# Mutating a minibinder against a HIRAN domain-containing protein

The site on this HIRAN domain-containing protein from Betaproteobacteria posed a problem of covering a largely nonpolar surface while satisfying the polar groups around it. Two helices and neighboring strands presented aliphatic and aromatic side chains, with charged residues at the margins. All binding outcomes here were predicted from modeled target–binder complexes, and neither they nor the structures were measured.

Target sequence: MRSALSALVLAFCAAAQAQPPEASVRLLVQRSTLAGYRHAEAKAVWAHLNPGDRLELWREPDNPHDGDAVRVAWNGRKLGYVPRAENAALAWAMDRGEVLHARISRMVEHRNGRRRLEFEVTIE

Starting binder sequence: MAKKKKSFEELMEETREEILSMLSGEDREEFKELYEKYAKSSRALPFYMFMKELREELKRELAQ

The two are predicted to dock like this:
Amino acid sequence: MRSALSALVLAFCAAAQAQPPEASVRLLVQRSTLAGYRHAEAKAVWAHLNPGDRLELWREPDNPHDGDAVRVAWNGRKLGYVPRAENAALAWAMDRGEVLHARISRMVEHRNGRRRLEFEVTIE
Amino acid sequence: MAKKKKSFEELMEETREEILSMLSGEDREEFKELYEKYAKSSRALPFYMFMKELREELKRELAQ
């Protein structure tokens, strides 16, 4: 117990200290799977998406289904949302003016035609 | 109201309480100091992710 806690604490503190604010340094805060990827626009652009592509995050505080909604877009085209179960922390940070970035990390197409787009969120 | 989605602050506090329930002594006090330092700072998001990882590690250790 004590050894595992100490190792994790040291790793976190070292990472926080090793990454002082520099213009190019961003911290990974979340990996998520795009929710609503079956939206017509996401289907239309799938062939154009690649791992590493930048994604845009837009707060939708007036979304009638979820006040923490964070929309995900690519080149101005809506792809879907950060999953509802995973959006509270991002919405909180965006509402405080923190700068978040997102990128496609993995794309999966299943044999039945289902598609999954995974992305990473970083904070400056 | 029942079944409201939890706010980030509620998620932070819930995770804090879970971790504290699995710690004692010096480890418990060390975690409290970390929480005070990071939970409301510009590093709160990365700290929350660290807390989730710590919680799962503690659960694994206690299950053994």

In the starting model, the binder's third helix lay across the target's N-terminal helix (including Leu5, Leu8, Val9 and Phe12), its strand residues Leu27, Val29 and Ile123, and the helix bearing Ala89 and Trp92. The binder's first helix also met Trp92, and its second ran along the target's N-terminal helix. Each mutant was built on, and compared with, the best design up to that point, called the current lead.

## 1. R43A and F50E

The R43A/F50E mutant showed reduced predicted binding. Binder loop residue Arg43 had touched target Leu27 and hydrogen-bonded to the Glu124 backbone, whereas alanine made no lasting contact. In the third helix, Phe50 had covered target Leu8, Val9 and Phe12, but glutamate reached only Phe12. Both the missing hydrogen bond and the charge on a nonpolar patch were plausible costs.

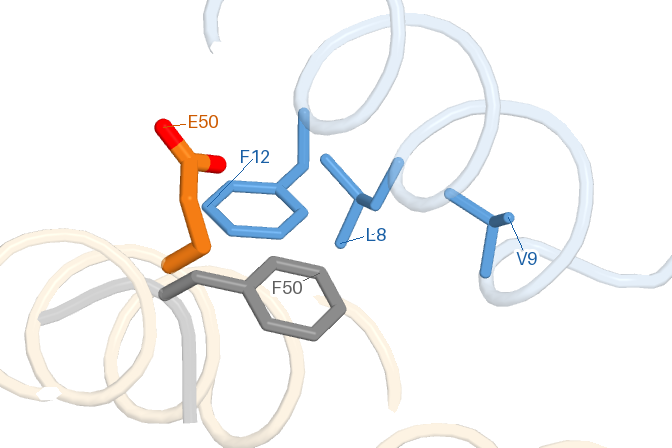
Binder mutation F50E near target Leu8, Val9 and Phe12, with the old side chain gray, the new one orange and target residues blue. These views use one predicted model apiece and draw its polar contacts as dashes; the text counts only contacts that most of the models share.

## 2. P46D and L58I

With P46D and L58I in the third helix, predicted binding was greatly reduced. Binder Pro46 had rested against target Leu27, Val29 and Ile123, and Leu58 against Met1. The mutant could not be placed reliably, so its contacts were unknown. Burying aspartate among aliphatic groups would be costly, although L58I may also have contributed.

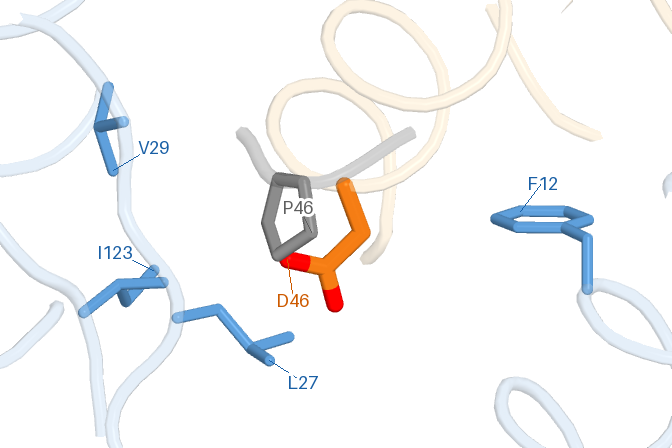
P46D with target Phe12, Leu27, Val29 and Ile123.

## 3. E26M and F47W

Combining E26M and F47W sharply reduced predicted binding. Glu26, in the binder's second helix, had formed a salt bridge with target Arg2, and Phe47, in the third, had met target Phe12. Methionine cannot form that ion pair, and tryptophan needs more room, but the model was too uncertain to support either explanation.

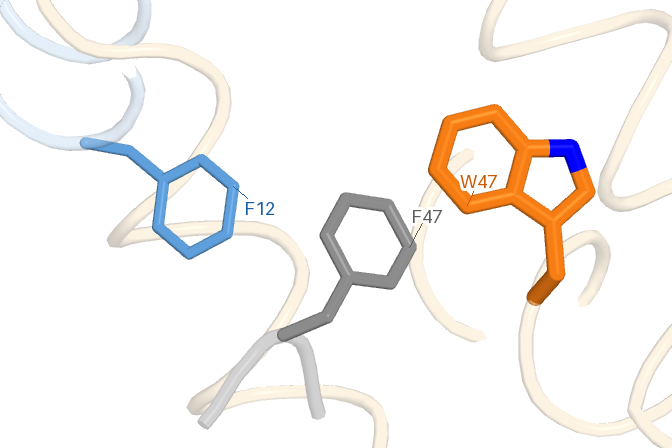
F47W beside target Phe12, with the mutant superimposed on the earlier design's pose.

## 4. R43P and E53R

R43P together with E53R reduced predicted binding. No dependable arrangement of the complex emerged. Proline could not supply binder Arg43's hydrogen bond to the target Glu124 backbone and may have constrained the loop. The charge reversal affected a third-helix residue that had only grazed target Leu8.

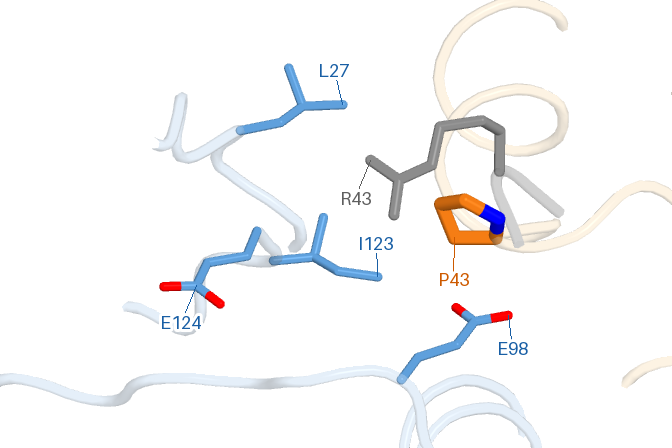
R43P with target Leu27, Glu98, Ile123 and Glu124.

## 5. D27E and M49A

For D27E with M49A, predicted binding was greatly improved. In the binder's second helix, Asp27 had lain against target Arg2 and Leu5, while the longer glutamate reached Met1 and hydrogen-bonded to the Arg2 backbone. In the third helix, Ala49 kept methionine's contact with target Val29, and neighboring Tyr48 gained one with target Ala89. Longer polar reach, relief of crowding or both may have helped. This mutant became the current lead.

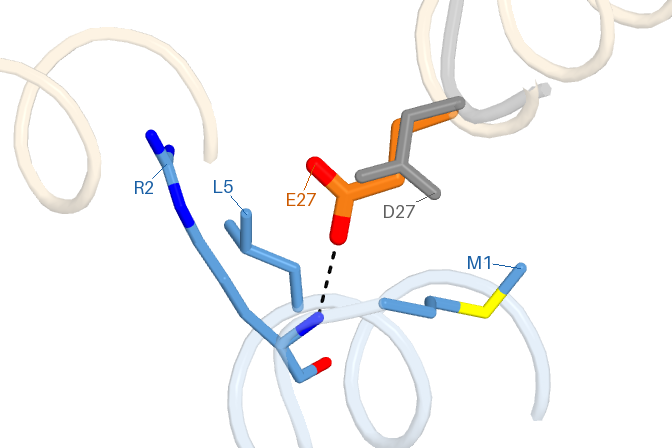
D27E with target Met1, Arg2 and Leu5.

## 6. L45I and A49W

The third-helix pair L45I and A49W caused a large reduction in predicted binding. Binder Ile45 retained leucine's contacts with target Val29, Ala89 and Ala93 but exchanged Ile123 for Trp92. Binder Trp49 kept Val29, hydrogen-bonded to its backbone and reached target Gln30. These added contacts did not explain the loss; strain from the bulky indole or the β-branched isoleucine was possible.

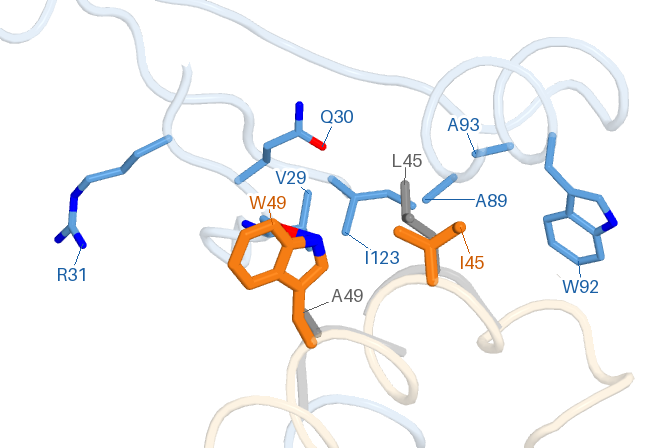
L45I and A49W with target Val29, Gln30, Arg31, Ala89, Trp92, Ala93 and Ile123.

## 7. F8I and E27Y

F8I and E27Y were introduced next, and predicted binding was strongly reduced. Phe8, in the binder's first helix, had lain against target Ala89 and Trp92, while binder Glu27 had engaged Met1 and the Arg2 backbone. The mutant's position on the target was unresolved. Losing either the aromatic ring beside Trp92 or the acid near Arg2 could have been responsible.

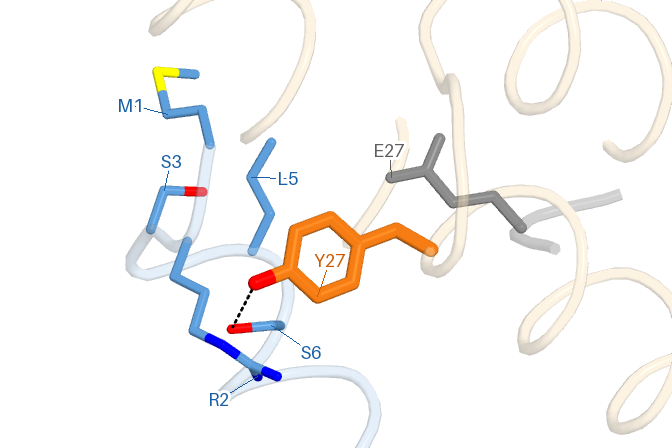
E27Y with target Met1, Arg2, Ser3, Leu5 and Ser6.

## 8. A44Y and P46I

A44Y and P46I, at the start of the third helix, improved predicted binding. Binder Tyr44 extended alanine's contact with target Trp92 to include Ala93. Pro46 had touched target Leu27 and Ile123; isoleucine kept Leu27, left Ile123 and reached Phe12, Ala15 and Ala16. Binder Phe8 and Arg43 gained target Ala88 and Ala16, respectively, although binder Glu9 lost its hydrogen bond to Trp92 and Leu45 lost Ile123. Broader nonpolar coverage probably outweighed those losses. Both mutations were carried forward in the current lead.

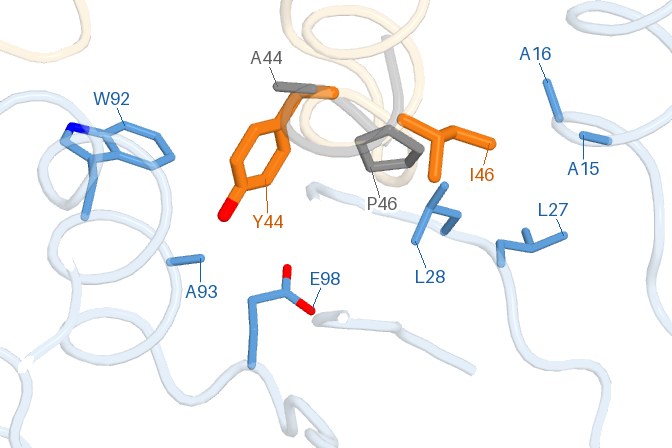
P46I and A44Y with target Ala15, Ala16, Leu27, Leu28, Trp92, Ala93 and Glu98.

## 9. L34F and E61S

The L34F/E61S mutant had markedly reduced predicted binding. In the binder's second helix, Phe34 added target Phe12 to leucine's contact with Val9, while nearby Tyr38 shifted from target Ala16 to Cys13. Near the end of the third helix, Glu61 had touched target Met1 and formed a salt bridge with Arg2; serine did neither. The lost ion pair was a likely cost, though the larger ring may also have disturbed the fit.

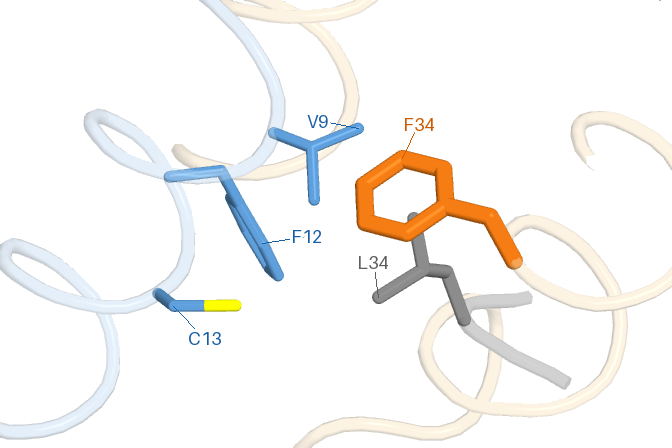
L34F with target Val9, Phe12 and Cys13.

## 10. K6L and L54Y

K6L with L54Y left predicted binding essentially unchanged. Binder loop position 6 only brushed target Ala88 with either side chain. In the third helix, Tyr54 preserved leucine's contacts with target Leu5 and Leu8 and added Val9. The position appeared to accommodate a ring without net benefit, and the current lead was retained.

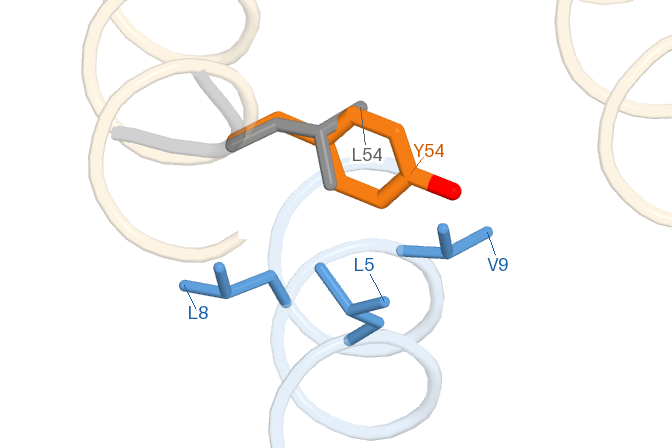
L54Y with target Leu5, Leu8 and Val9.

## 11. R43I and E61R

When R43I was paired with E61R, predicted binding was greatly reduced. Binder Ile43 kept target Ala16 and added Phe12 but lost the hydrogen bond to the Glu124 backbone, and binder Ile46 lost Ala15 and Ala16. Binder Arg61 gave up the contacts with target Met1 and Arg2, only skimming Ser3 and Leu5. Replacing a salt bridge with like charges probably added to the disruption around the loop.

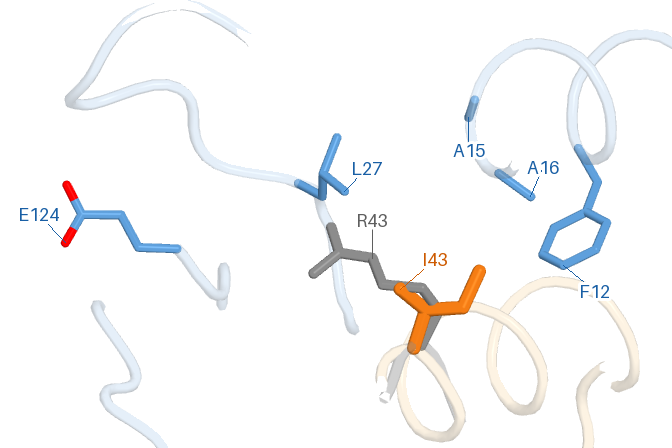
R43I with target Phe12, Ala15, Ala16, Leu27 and Glu124.

## 12. F47H and E61G

F47H and E61G together reduced predicted binding substantially. Binder His47, smaller and more polar than phenylalanine, scarcely reached target Phe12. Gly61 lost target Met1 and Arg2 and may have loosened the binder's helix. A new salt bridge from binder Arg43 to target Glu98 evidently did not compensate.

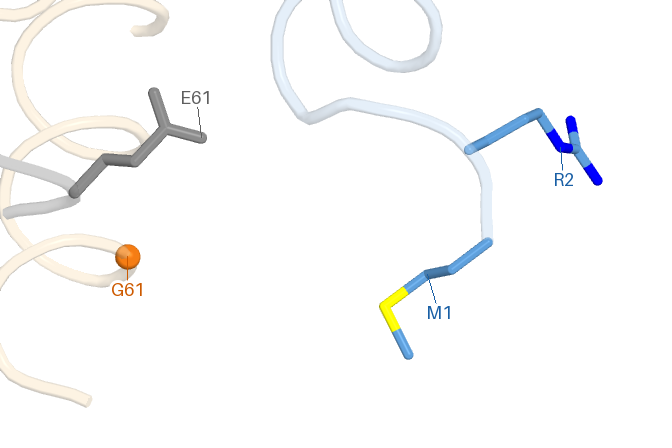
E61G with target Met1 and Arg2.

## 13. K3E and I46Y

After K3E and I46Y, predicted binding was about the same. Binder loop position 3 stayed at the fringe of target Arg84 with either charge. Binder Tyr46 kept target Phe12, Ala15 and Leu27 but not Ala16, suggesting that a ring could serve in place of isoleucine. Binder Tyr38 gained a hydrogen bond to target Gln17, while Arg43 lost its bond to the Glu124 backbone, so that bond was apparently replaceable. Neither mutation was kept.

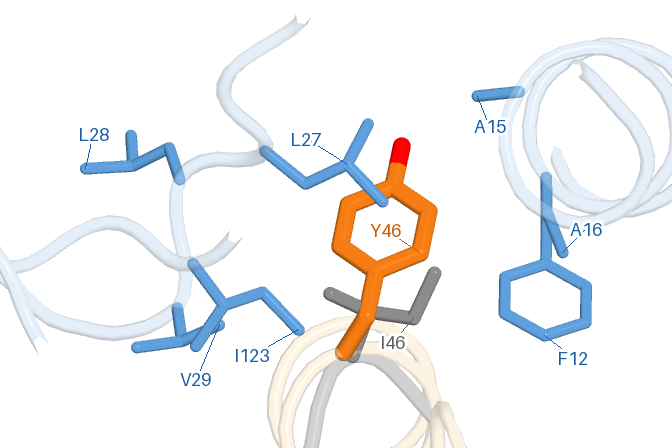
I46Y with target Phe12, Ala15, Ala16, Leu27, Leu28, Val29 and Ile123.

## 14. K6A and F50V

In the K6A/F50V mutant, predicted binding was reduced. Binder position 6 remained marginal to target Ala88. Val50 touched target Phe12 but lost Leu8 and Val9, as glutamate had. This parallel suggested that the position needed phenylalanine's reach as well as its nonpolar character.

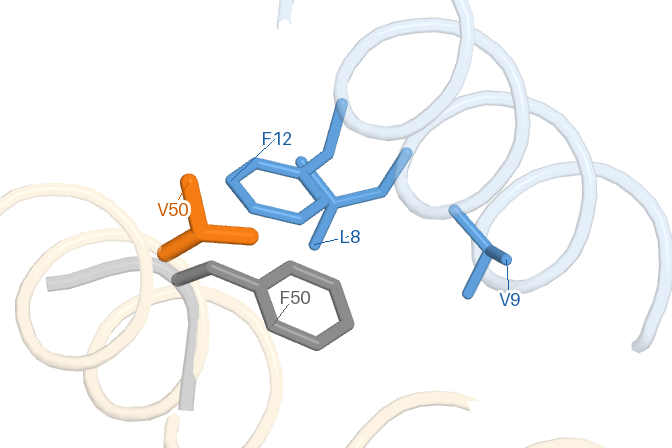
F50V with target Leu8, Val9 and Phe12.

## 15. E30A and E53K

E30A and E53K produced no appreciable change in predicted binding. In the binder's second helix, alanine gave up Glu30's faint contact with target Val9. Binder Lys53 touched target Leu8 more lightly than glutamate had. Both positions seemed peripheral, and the current lead stayed in place.

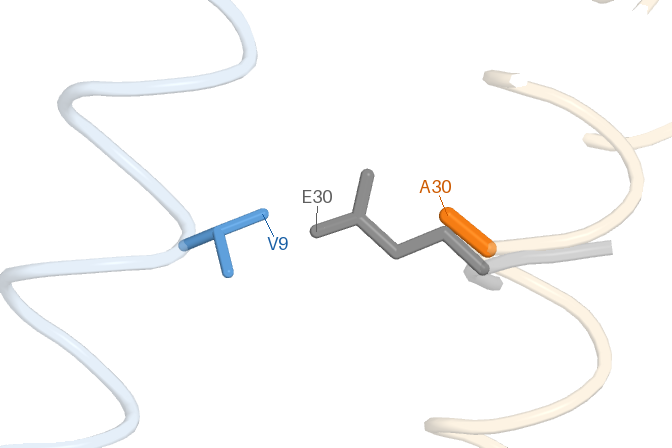
E30A with target Val9.

## 16. R43P and Y44F

R43P combined with Y44F gave a steep reduction in predicted binding. Binder Phe44 preserved tyrosine's contacts with target Trp92 and Ala93. Pro43, however, lost target Ala16 and the Glu124 backbone, and binder Ile46 lost Ala15 and Ala16. An altered loop was the likelier cause, although a role for the tyrosine hydroxyl could not be excluded.

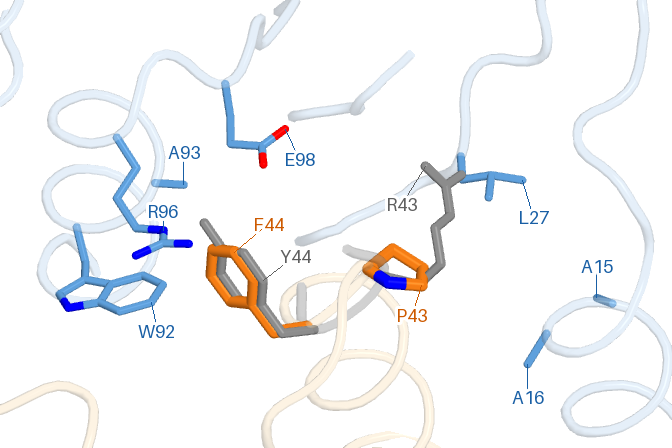
Y44F and R43P with target Ala15, Ala16, Leu27, Trp92, Ala93, Arg96 and Glu98.

## 17. F8R and E30D

With F8R and E30D, predicted binding was severely reduced. Modeling gave no trustworthy placement. Binder Phe8 had covered target Ala88, Ala89 and Trp92, a patch poorly suited to arginine's charge, whereas Glu30 had hardly met Val9. The earlier result with F8I also pointed toward the lost ring, though aspartate may have weakened the binder's second helix.

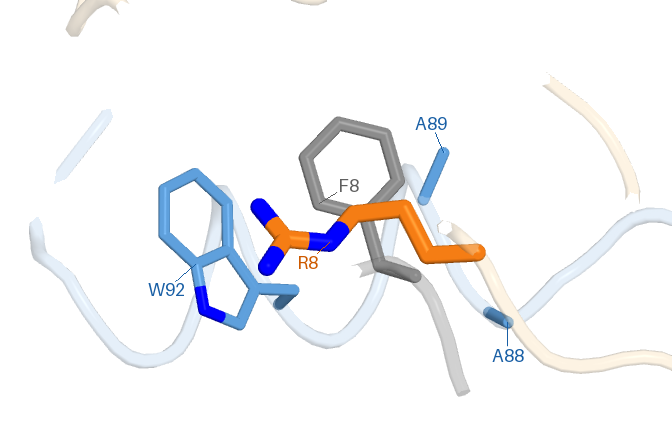
F8R with target Ala88, Ala89 and Trp92.

## The resulting design and what the site favored

The best design was mutant 8, carrying D27E, A44Y, P46I and M49A. Its interface was modeled with confidence, and its predicted binding was greatly improved over the start.

Final binder sequence: MAKKKKSFEELMEETREEILSMLSGEEREEFKELYEKYAKSSRYLIFYAFMKELREELKRELAQ

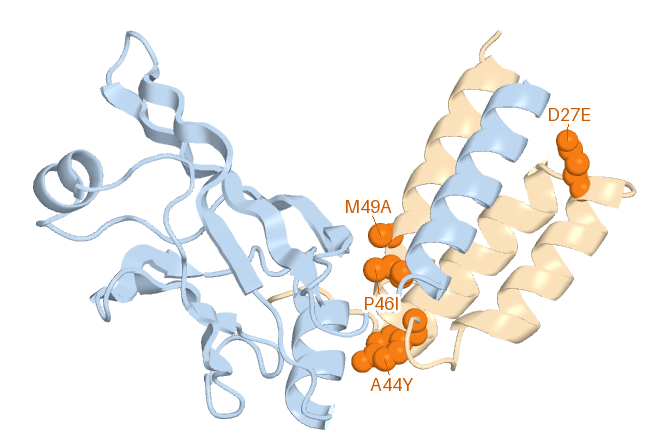
The whole final complex, with the target pale blue, the binder pale orange and side chains that differ from the start as orange spheres.

Because mutations were made in pairs, individual preferences remained inferences. The predictions favored a nonpolar center, with binder Phe50 spanning target Leu8, Val9 and Phe12, Phe47 beside Phe12, and isoleucine or tyrosine at position 46 bridging Phe12 and Leu27. Binder position 54 accepted leucine or tyrosine. Around target Ala89, Trp92 and Ala93, they favored binder Phe8, Tyr44 and Leu45, with a small residue at position 49 facing target Val29.

At the margins, the predictions favored binder glutamates at positions 27 and 61, both forming salt bridges with target Arg2 in the final model, and Arg43 near the target Glu124 backbone. Binder Lys5 paired with target Asp66 and Asp68 but was never varied. Binder positions 3, 6, 30 and 53 tolerated some substitutions without gain.

The models argued against charge at binder positions 8, 46 and 50, smaller side chains at 8 and 50, tryptophan at 47 or 49, and replacement of Arg43 or Glu61. Added contacts alone did not ensure improved predicted binding; the favored design covered the nonpolar surface while keeping its polar partners at the edge.